The starting design is a nanobody (VHH) that sits against a loop-rich face of a DUF192 domain-containing protein from Alcaligenaceae. All structures and outcomes described here are computed, and none has been measured.

Target sequence: MGGHPVQAEYAATPEALREGLMHRTALAADAGMLFELGEPDIHCFWMKNTLIPLSIAFIGRDGRIVDIQDMQPRSLEPHCPTAPATQALEMNQGWFARAGVRAGDRVTR

Starting nanobody: QLQLVESGGGLVQAGGSMRLSCAASRNIADFLTGWHRQAPGKQRELVAKIYEEETEYADSVKGRFTISRDNTKNTVYLQMNSLKVEDTAVYYCAAFDPSSMRMYWGQGTQVTVSS

Modelled complex:
């Protein structure tokens, strides 16, 4: 993420994708989870069993952020990207705003 | 992989009642299901949703609309009472499968409330 280091756990197996950050009571300030979703598609996320407020950045095949959404703890509301995504990054809510990261930005490893 | 077909829409006078049905092509017991609506010139909005036995309603319809589901018939219902002109919209059935992370939509059914 440019000049903002991220300590992301990686979720690529079906089990890891289902679990995500569920049941976590805290997440360190620059920690997050990067989801490998496979083929570009409208992959929707919800916050069932997720106890902390998160923001999600959906990342397209070109490596650019499609959109960023805030998600409320324990909410069943599905959050869907506005265009197909191949990855998603979850961080503490507000992290992207504080880092100056917005839709259209390129994500680098 | 999942088809949703709405029925029951049409024209109704203000103060009247109408029941919408949404038939799913396969079992939806583990899905989050619900109804959204879109009035002309407005964005689509949640009307009601049901997951297991928990329901949620938009403030504008509380006390007037009731969502229910019959899992033996793979069907979601929306009972709409005390209809208002403001309820005029295309109503869409929606289903979210949390295991596949997929959202499914029906084609919509028009509900028109005349004064």
């Amino acid at each position: 993420m440019g000049g903002h280091p991220v300590q992301a756990e990686y979720a690529a197996t079906p089990e890891a994708l289902r679990e995500g950050l569920m049941h976590r009571t805290a997440l360190a300030a620059d920690a997050g989870m990067l989801f490998e979703l496979g083929e570009p598609d409208i992959h929707c996320f919800w916050m069932k069993n997720t106890l902390i407020p998160l923001s999600i950045a959906f990342i397209g095949r070109d490596g650019r952020i499609v959109d960023i959404q805030d998600m409320q703890p324990r909410s069943l509301e599905p959050h869907c990207p506005t265009a197909p995504a191949t990855q998603a990054l979850e961080m503490n809510q507000g992290w992207f705003a504080r880092a100056g990261v917005r839709a259209g930005d390129r994500v680098t490893r | 992989q999942l088809q949703l077909v709405e029925s029951g829409g049409g024209l109704v006078q203000a103060g009247g009642s109408m029941r919408l049905s949404c038939a799913a092509s396969r079992n939806i017991a583990d899905f989050l299901t619900g109804w959204h609506r879109q009035a002309p010139g407005k964005q689509r909005e949640l009307v009601a949703k049901i997951y297991e036995e928990e329901t949620e309603y938009a403030d504008s319809v509380k006390g007037r609309f009731t969502i229910s589901r019959d899992n033996t018939k793979n069907t979601v219902y929306l009972q709409m009472n005390s209809l208002k002109v403001e309820d005029t919209a295309v109503y869409y059935c929606a289903a979210f499968d949390p295991s596949s992370m997929r959202m499914y939509w029906g084609q919509g059914t028009q509900v028109t409330v005349s004064s």

Numbering runs sequentially along each chain, with no antibody scheme. The interface centres on target W46, which is surrounded by the binder's L32 (CDR1), Y51 (CDR2), and F96 and P98 (CDR3). Further along CDR3, M101 forms a backbone-to-backbone hydrogen bond with target C44, and M103 rests on target P78 and C80. Salt bridges join binder K49 to target E77 and binder R102 to target D41.

Each mutant is made from the best design so far, called the parent, and compared with it. Mutations are always in the binder.

## Mutant 1: E54->Y + F96->V

In CDR2, E54 only grazes target L76, while F96 lies against target C44, W46 and P78. The mutant is predicted to bind far more weakly and cannot be placed reliably on the target. Valine is probably too short to cover the surface under the phenyl ring, though the new tyrosine may share the blame.

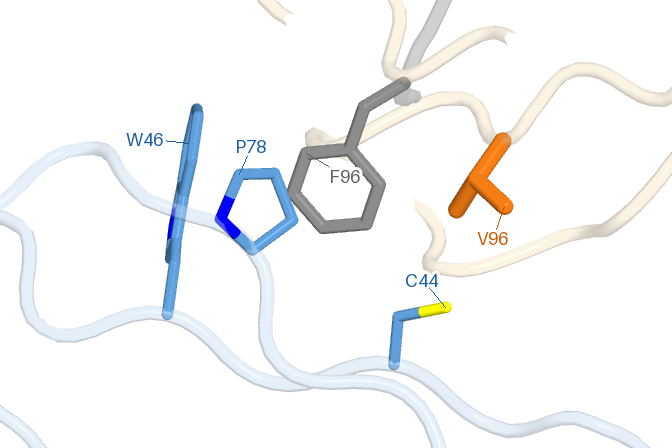
F96->V beside target C44, W46 and P78, with the old side chain gray, the new one orange and target residues blue. Only one of the repeated predictions is pictured each time, with dashes for its possible hydrogen bonds; the discussion ignores those that don't recur across predictions.

## Mutant 2: F96->I + R102->A

Isoleucine replaces the ring on target C44, W46 and P78, and alanine replaces the arginine paired with target D41. The result is a large predicted loss, with no dependable pose. Giving up aromatic packing and a charge pair together is a plausible cause.

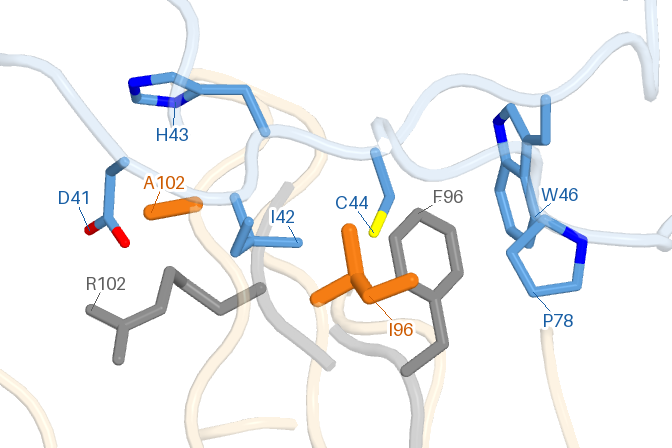
F96->I + R102->A, with target D41, C44, W46 and P78.

## Mutant 3: P98->A + M103->L

P98 touches target W46, and M103 covers target P78 and C80. Predicted binding is essentially unchanged, so the parent stays. A98 still meets target W46, L103 keeps target C80 but loses target P78, and binder M101 picks up target L37 and H43. These modest nonpolar swaps seem to preserve enough of the packing.

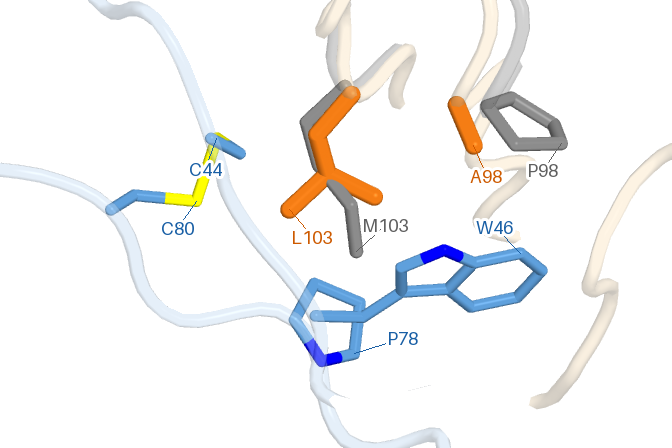
P98->A + M103->L near target W46, P78 and C80.

## Mutant 4: Y51->F + M101->E

Y51 contacts target W46, K48 and L76, while M101 lies on target C44 and F45. Changing both is expected to hurt badly, and no clear binding mode emerges. Glutamate probably pays heavily for shedding water in a nonpolar spot, although the missing tyrosine hydroxyl could matter too.

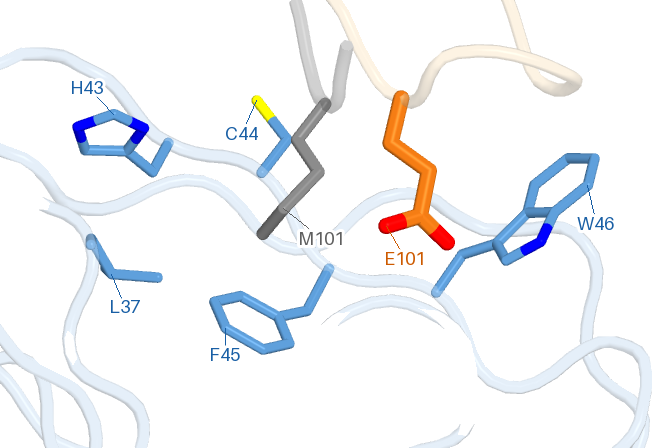
M101->E among target L37, H43, C44 and F45.

## Mutant 5: P98->S + S100->L + M101->L

All three sit in CDR3: P98 on target W46, S100 without a lasting partner, and M101 on target C44 and F45. This mutant is predicted to bind more weakly, and its placement is uncertain. Serine brings a polar group toward the tryptophan, and branched leucine may fit less well than flexible methionine.

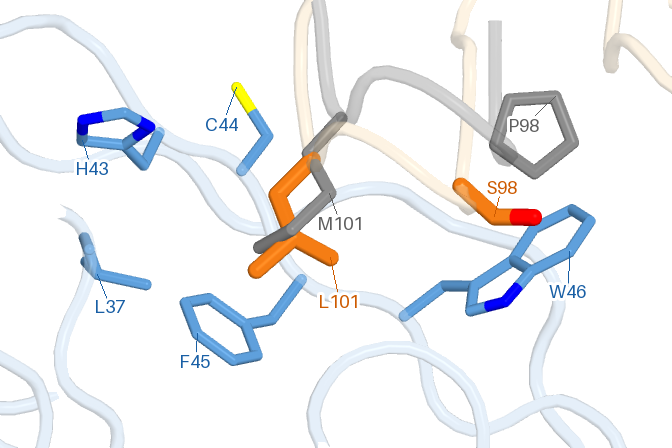
P98->S + M101->L, with target C44, F45 and W46.

## Mutant 6: L32->V + M101->I

L32 leans on target W46 and P78, and M101 holds the backbone link to target C44 while touching target F45. A large loss is predicted, with no trustworthy pose. Valine shortens the reach of position 32, and isoleucine, which branches right beside the backbone, may crowd the hydrogen bond.

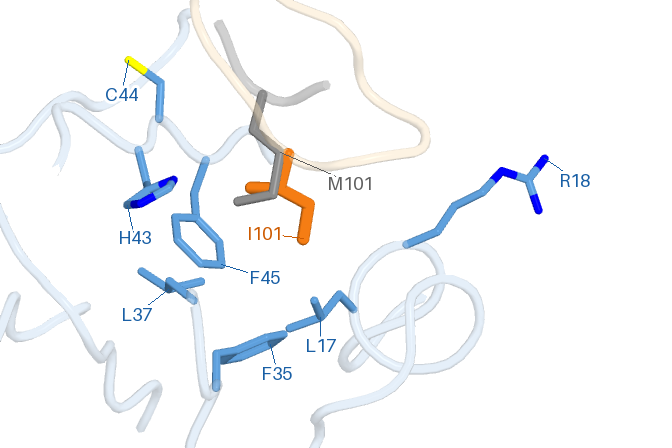
M101->I amid target L17, L37, H43, C44 and F45.

## Mutant 7: L32->Y + E54->D

Here the leucine on target W46 and P78 grows into a tyrosine, and the glutamate skimming target L76 shortens. Modelled binding is much weaker, and the complex is poorly defined. Since E54 makes so little contact, the likelier problem is a ring too bulky for the leucine's space.

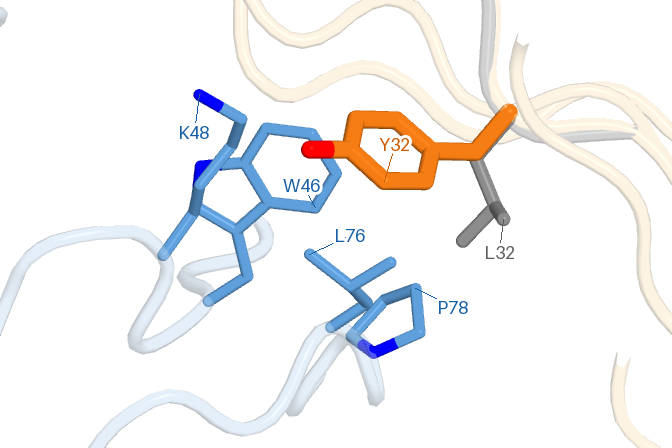
L32->Y laid onto the parent's pose, with target W46, K48, L76 and P78.

## Mutant 8: F96->M + M103->W

Both residues touch target P78, with F96 also on target C44 and W46, and M103 on target C80. The pair is expected to hurt severely and yields no reliable structure. A ring at 103 apparently cannot make up for one removed at 96, and tryptophan may itself be too large.

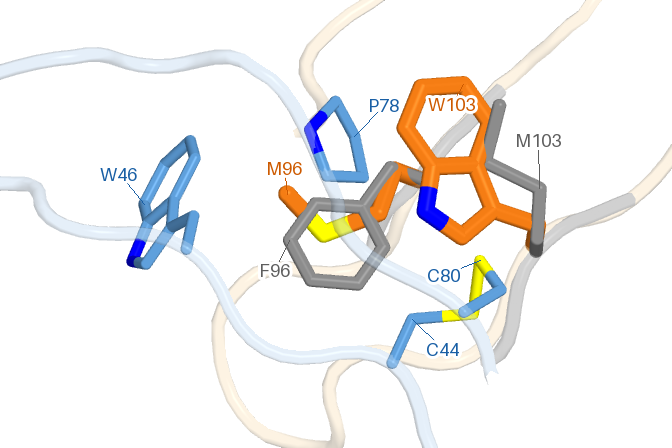
F96->M + M103->W overlaid on the parent's pose, with target C44, W46, P78 and C80.

## Mutant 9: Y51->E + M103->E

Glutamates replace the tyrosine on target W46, K48 and L76 and the methionine on target P78 and C80. The predicted loss is large, and the nanobody finds no settled position. Both sites are mostly nonpolar, so burying charge probably costs more than any pairing with target K48 could return.

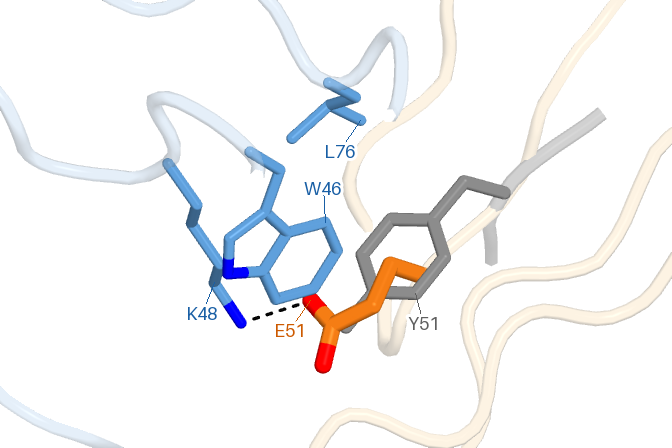
Y51->E facing target W46, K48 and L76.

## Mutant 10: L32->V + F96->L

L32 and F96 share target W46 and P78, and F96 also reaches target C44. With both trimmed, the nanobody is predicted to bind far more weakly, in no definite orientation. The replacements are still hydrophobic, which suggests that size and shape matter here as well.

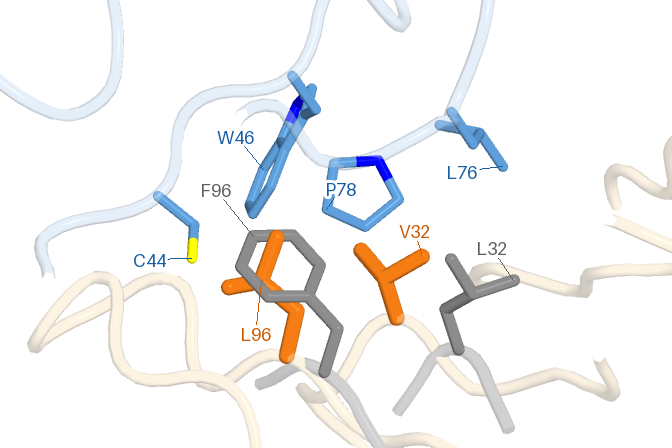
L32->V + F96->L around target C44, W46, L76 and P78.

## Mutant 11: Y51->W + E54->L

In CDR2, Y51 rests on target W46, K48 and L76, and E54 brushes that same leucine. The change is expected to hurt. W51 keeps the tyrosine's partners, while L54 makes no lasting contact. The contacts do not really explain the loss; an awkward fit of the larger ring is one possibility.

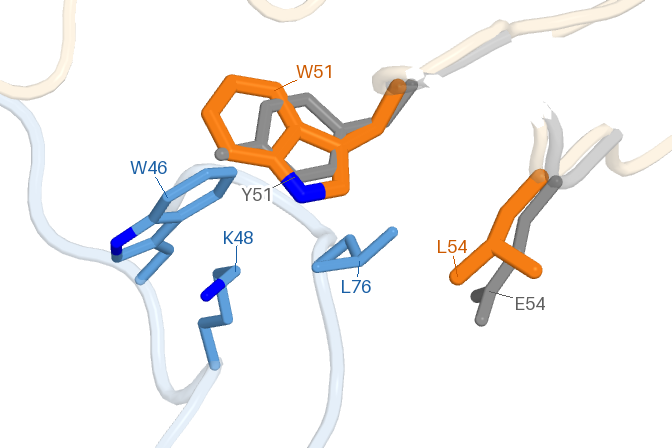
Y51->W + E54->L beside target W46, K48 and L76.

## Mutant 12: P98->I + M103->L

The proline on target W46 becomes isoleucine, and the methionine on target P78 and C80 becomes leucine. Predicted binding falls sharply, leaving no credible pose. Mutant 3 differs only in having alanine at 98 and is neutral, so the isoleucine is implicated. There is probably little room beside target W46.

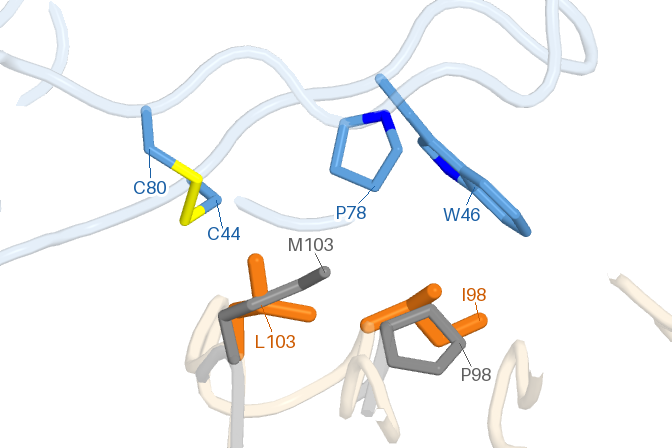
P98->I + M103->L, with target W46, P78 and C80.

## Mutant 13: P98->S + M101->L + M103->F

In the parent, P98 meets target W46, M101 meets target C44 and F45, and M103 meets target P78 and C80. This set brings a large predicted loss and an unresolved pose. Mutant 5 shares the first two mutations and loses less, hinting that a ring at 103 adds strain, though its S100->L blurs the comparison.

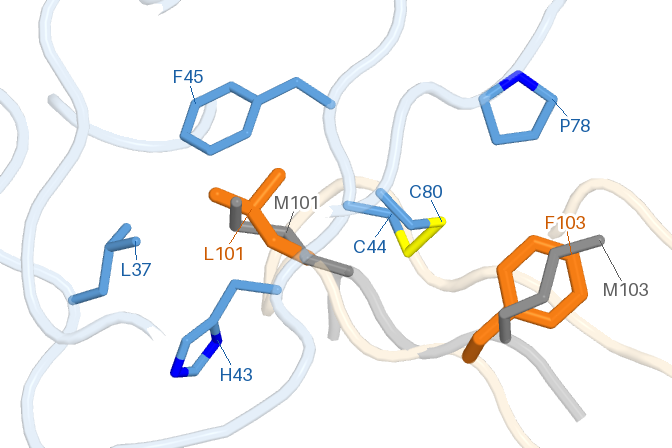
M101->L + M103->F near target C44, F45, P78 and C80.

## Mutant 14: F96->D + R102->S

Aspartate takes the place of the ring on target C44, W46 and P78, and serine that of the arginine bridging to target D41. Much weaker binding is predicted, without a convincing complex. As in mutant 2, both the ring and the positive charge are gone, and an acid on the nonpolar patch is probably a further burden.

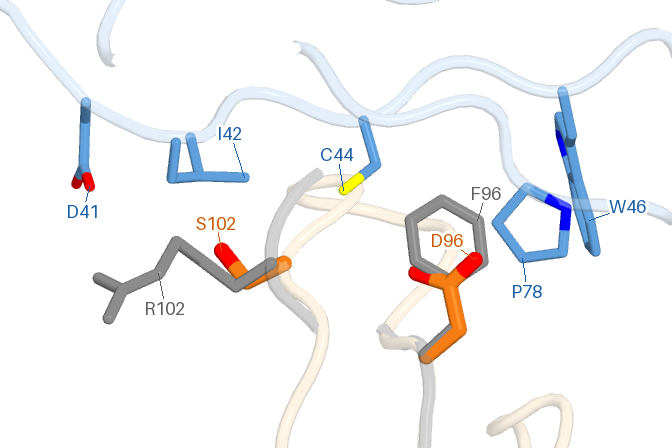
F96->D + R102->S laid onto the parent's pose, with target D41, C44, W46 and P78.

## Mutant 15: T55->I + M101->F

T55 in CDR2 has no regular contact with the target, while M101 lies on target C44 and F45. The mutant is predicted to bind more tightly and becomes the parent, carrying both mutations forward.

F101 keeps the methionine's partners and the backbone hydrogen bond, and also reaches target L17, L37 and H43. Elsewhere, binder F96 gains target F45, and binder Y51 loses target L76. I55 still has no steady partner, so phenylalanine is the likelier contributor, though it is not tested alone. A flat ring may fill this largely nonpolar hollow in a way that glutamate, leucine and isoleucine cannot.

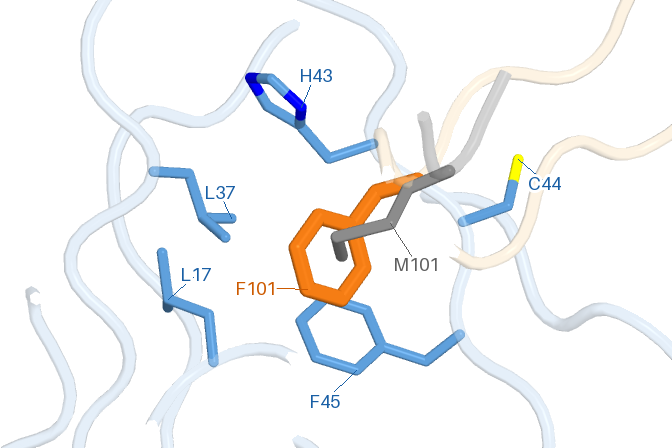
M101->F among target L17, L37, H43, C44 and F45.

## Mutant 16: E53->T + P98->A

E53 in CDR2 makes no persistent contact, and P98 sits on target W46. The prediction is about level with the parent, so neither mutation is kept. T53 stays unengaged, A98 retains the tryptophan, and binder Y51 regains target L76. Alanine again looks like an adequate substitute for proline.

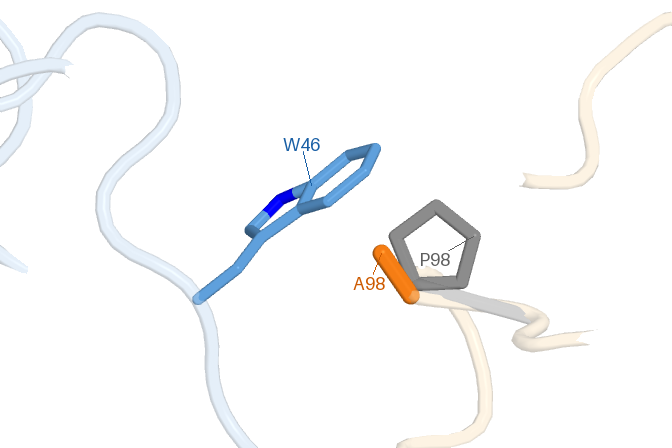
P98->A next to target W46.

## Mutant 17: Y51->N + F96->L

In the current parent, Y51 touches target W46 and K48, and F96 touches target C44, F45, W46 and P78. Replacing them is expected to hurt greatly, and no firm pose results. Taking two rings away from target W46 probably hollows out the centre of the interface, even with binder F101 present.

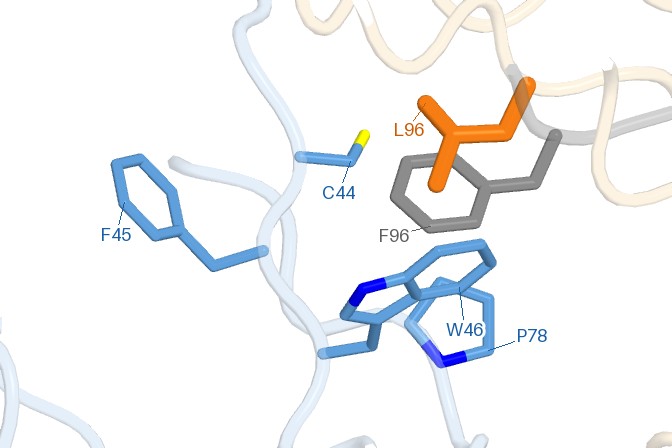
F96->L, with target C44, F45, W46 and P78.

## Mutant 18: S99->D + S100->R + R102->K

Within CDR3, S99 has no stable partner, S100 grazes target H43, and R102 pairs with target D41. Together the mutations give a predicted gain, and all three pass into the new parent.

D99 lies against the target's helical residue R18 and forms a salt bridge with it. K102 preserves the bridge to target D41, and R100 still only skims target H43. The added charge pair is the most plausible reason, since it extends the interface without displacing its nonpolar centre, but the three effects cannot be separated.

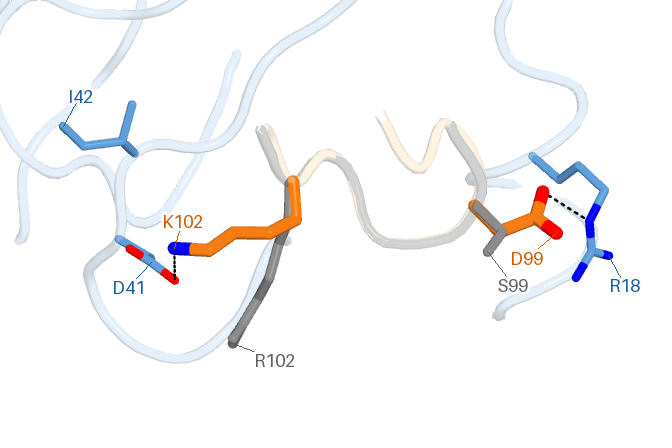
S99->D + R102->K, with target R18, D41 and I42.

## Mutant 19: K49->V + P98->A

K49 in CDR2 forms a salt bridge with target E77, and P98 rests on target W46. This combination is expected to help, and both mutations are kept.

V49 gives up the bridge and packs against target L76, while A98 stays on target W46. The binder's framework residue L46 now meets target E77, and binder E56 hydrogen bonds to target S75 and the backbone of target L76, although binder E54 loses its packing on that leucine. P98->A appears in two neutral mutants, which points toward the valine without isolating it. A short nonpolar side chain may let CDR2 settle more snugly against this target loop.

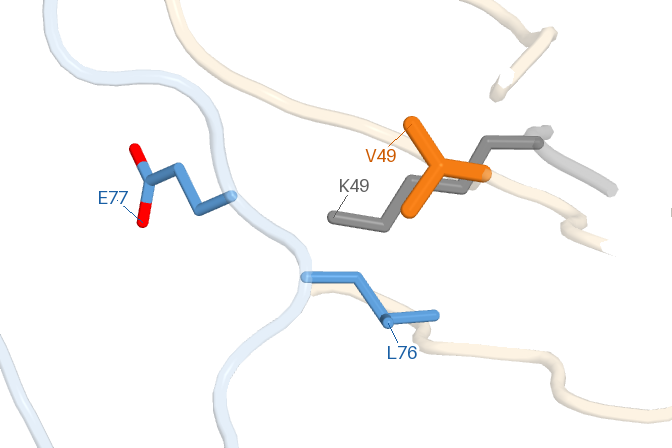
K49->V beside target L76 and E77.

## The best design

Mutant 19 is the best overall and is predicted to bind far more tightly than the starting design. It carries K49->V + T55->I + P98->A + S99->D + S100->R + M101->F + R102->K.

Final nanobody: QLQLVESGGGLVQAGGSMRLSCAASRNIADFLTGWHRQAPGKQRELVAVIYEEEIEYADSVKGRFTISRDNTKNTVYLQMNSLKVEDTAVYYCAAFDADRFKMYWGQGTQVTVSS

Its interface is modelled with confidence. Binder E54 forms a salt bridge with target K48, and binder M103 lies on target C44 and P78. One possible liability is that binder E56 sits near the like charge of target E77.

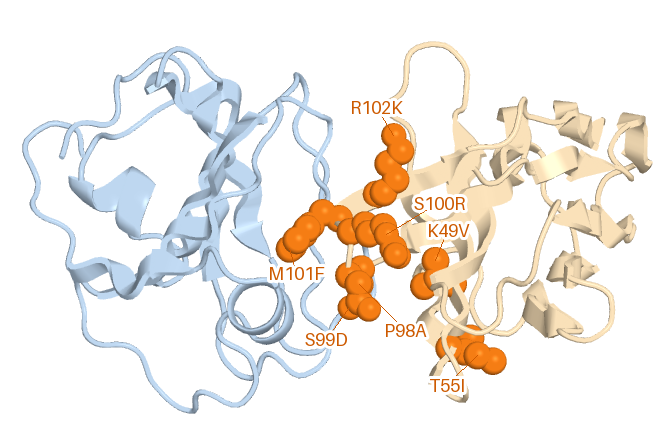
The whole final complex, with the target pale blue, the binder pale orange and side chains that differ from the start as orange spheres.

## What this target wants

The predictions favor a closely fitted nonpolar core around target W46 and P78, built from binder L32, Y51 and F96, with compact proline or alanine at 98. At 101 they favor phenylalanine, which spans target L17, L37, H43 and F45 while its backbone bonds to target C44. Methionine suits 103, and leucine appears tolerable.

Around this core, the favored binder has an acid at 99 for target R18, a base at 102 for target D41, valine at 49 against target L76, and E56 hydrogen bonding to the same loop. I55 and R100 have no evident role in contact.

The predictions argue against resizing the binder's L32, replacing Y51 or F96, or putting acids in the core. They also disfavor isoleucine at 98, branched aliphatic residues at 101 and aromatic rings at 103. Because these mutations come in combinations, the overall pattern is firmer than the verdict on most single residues.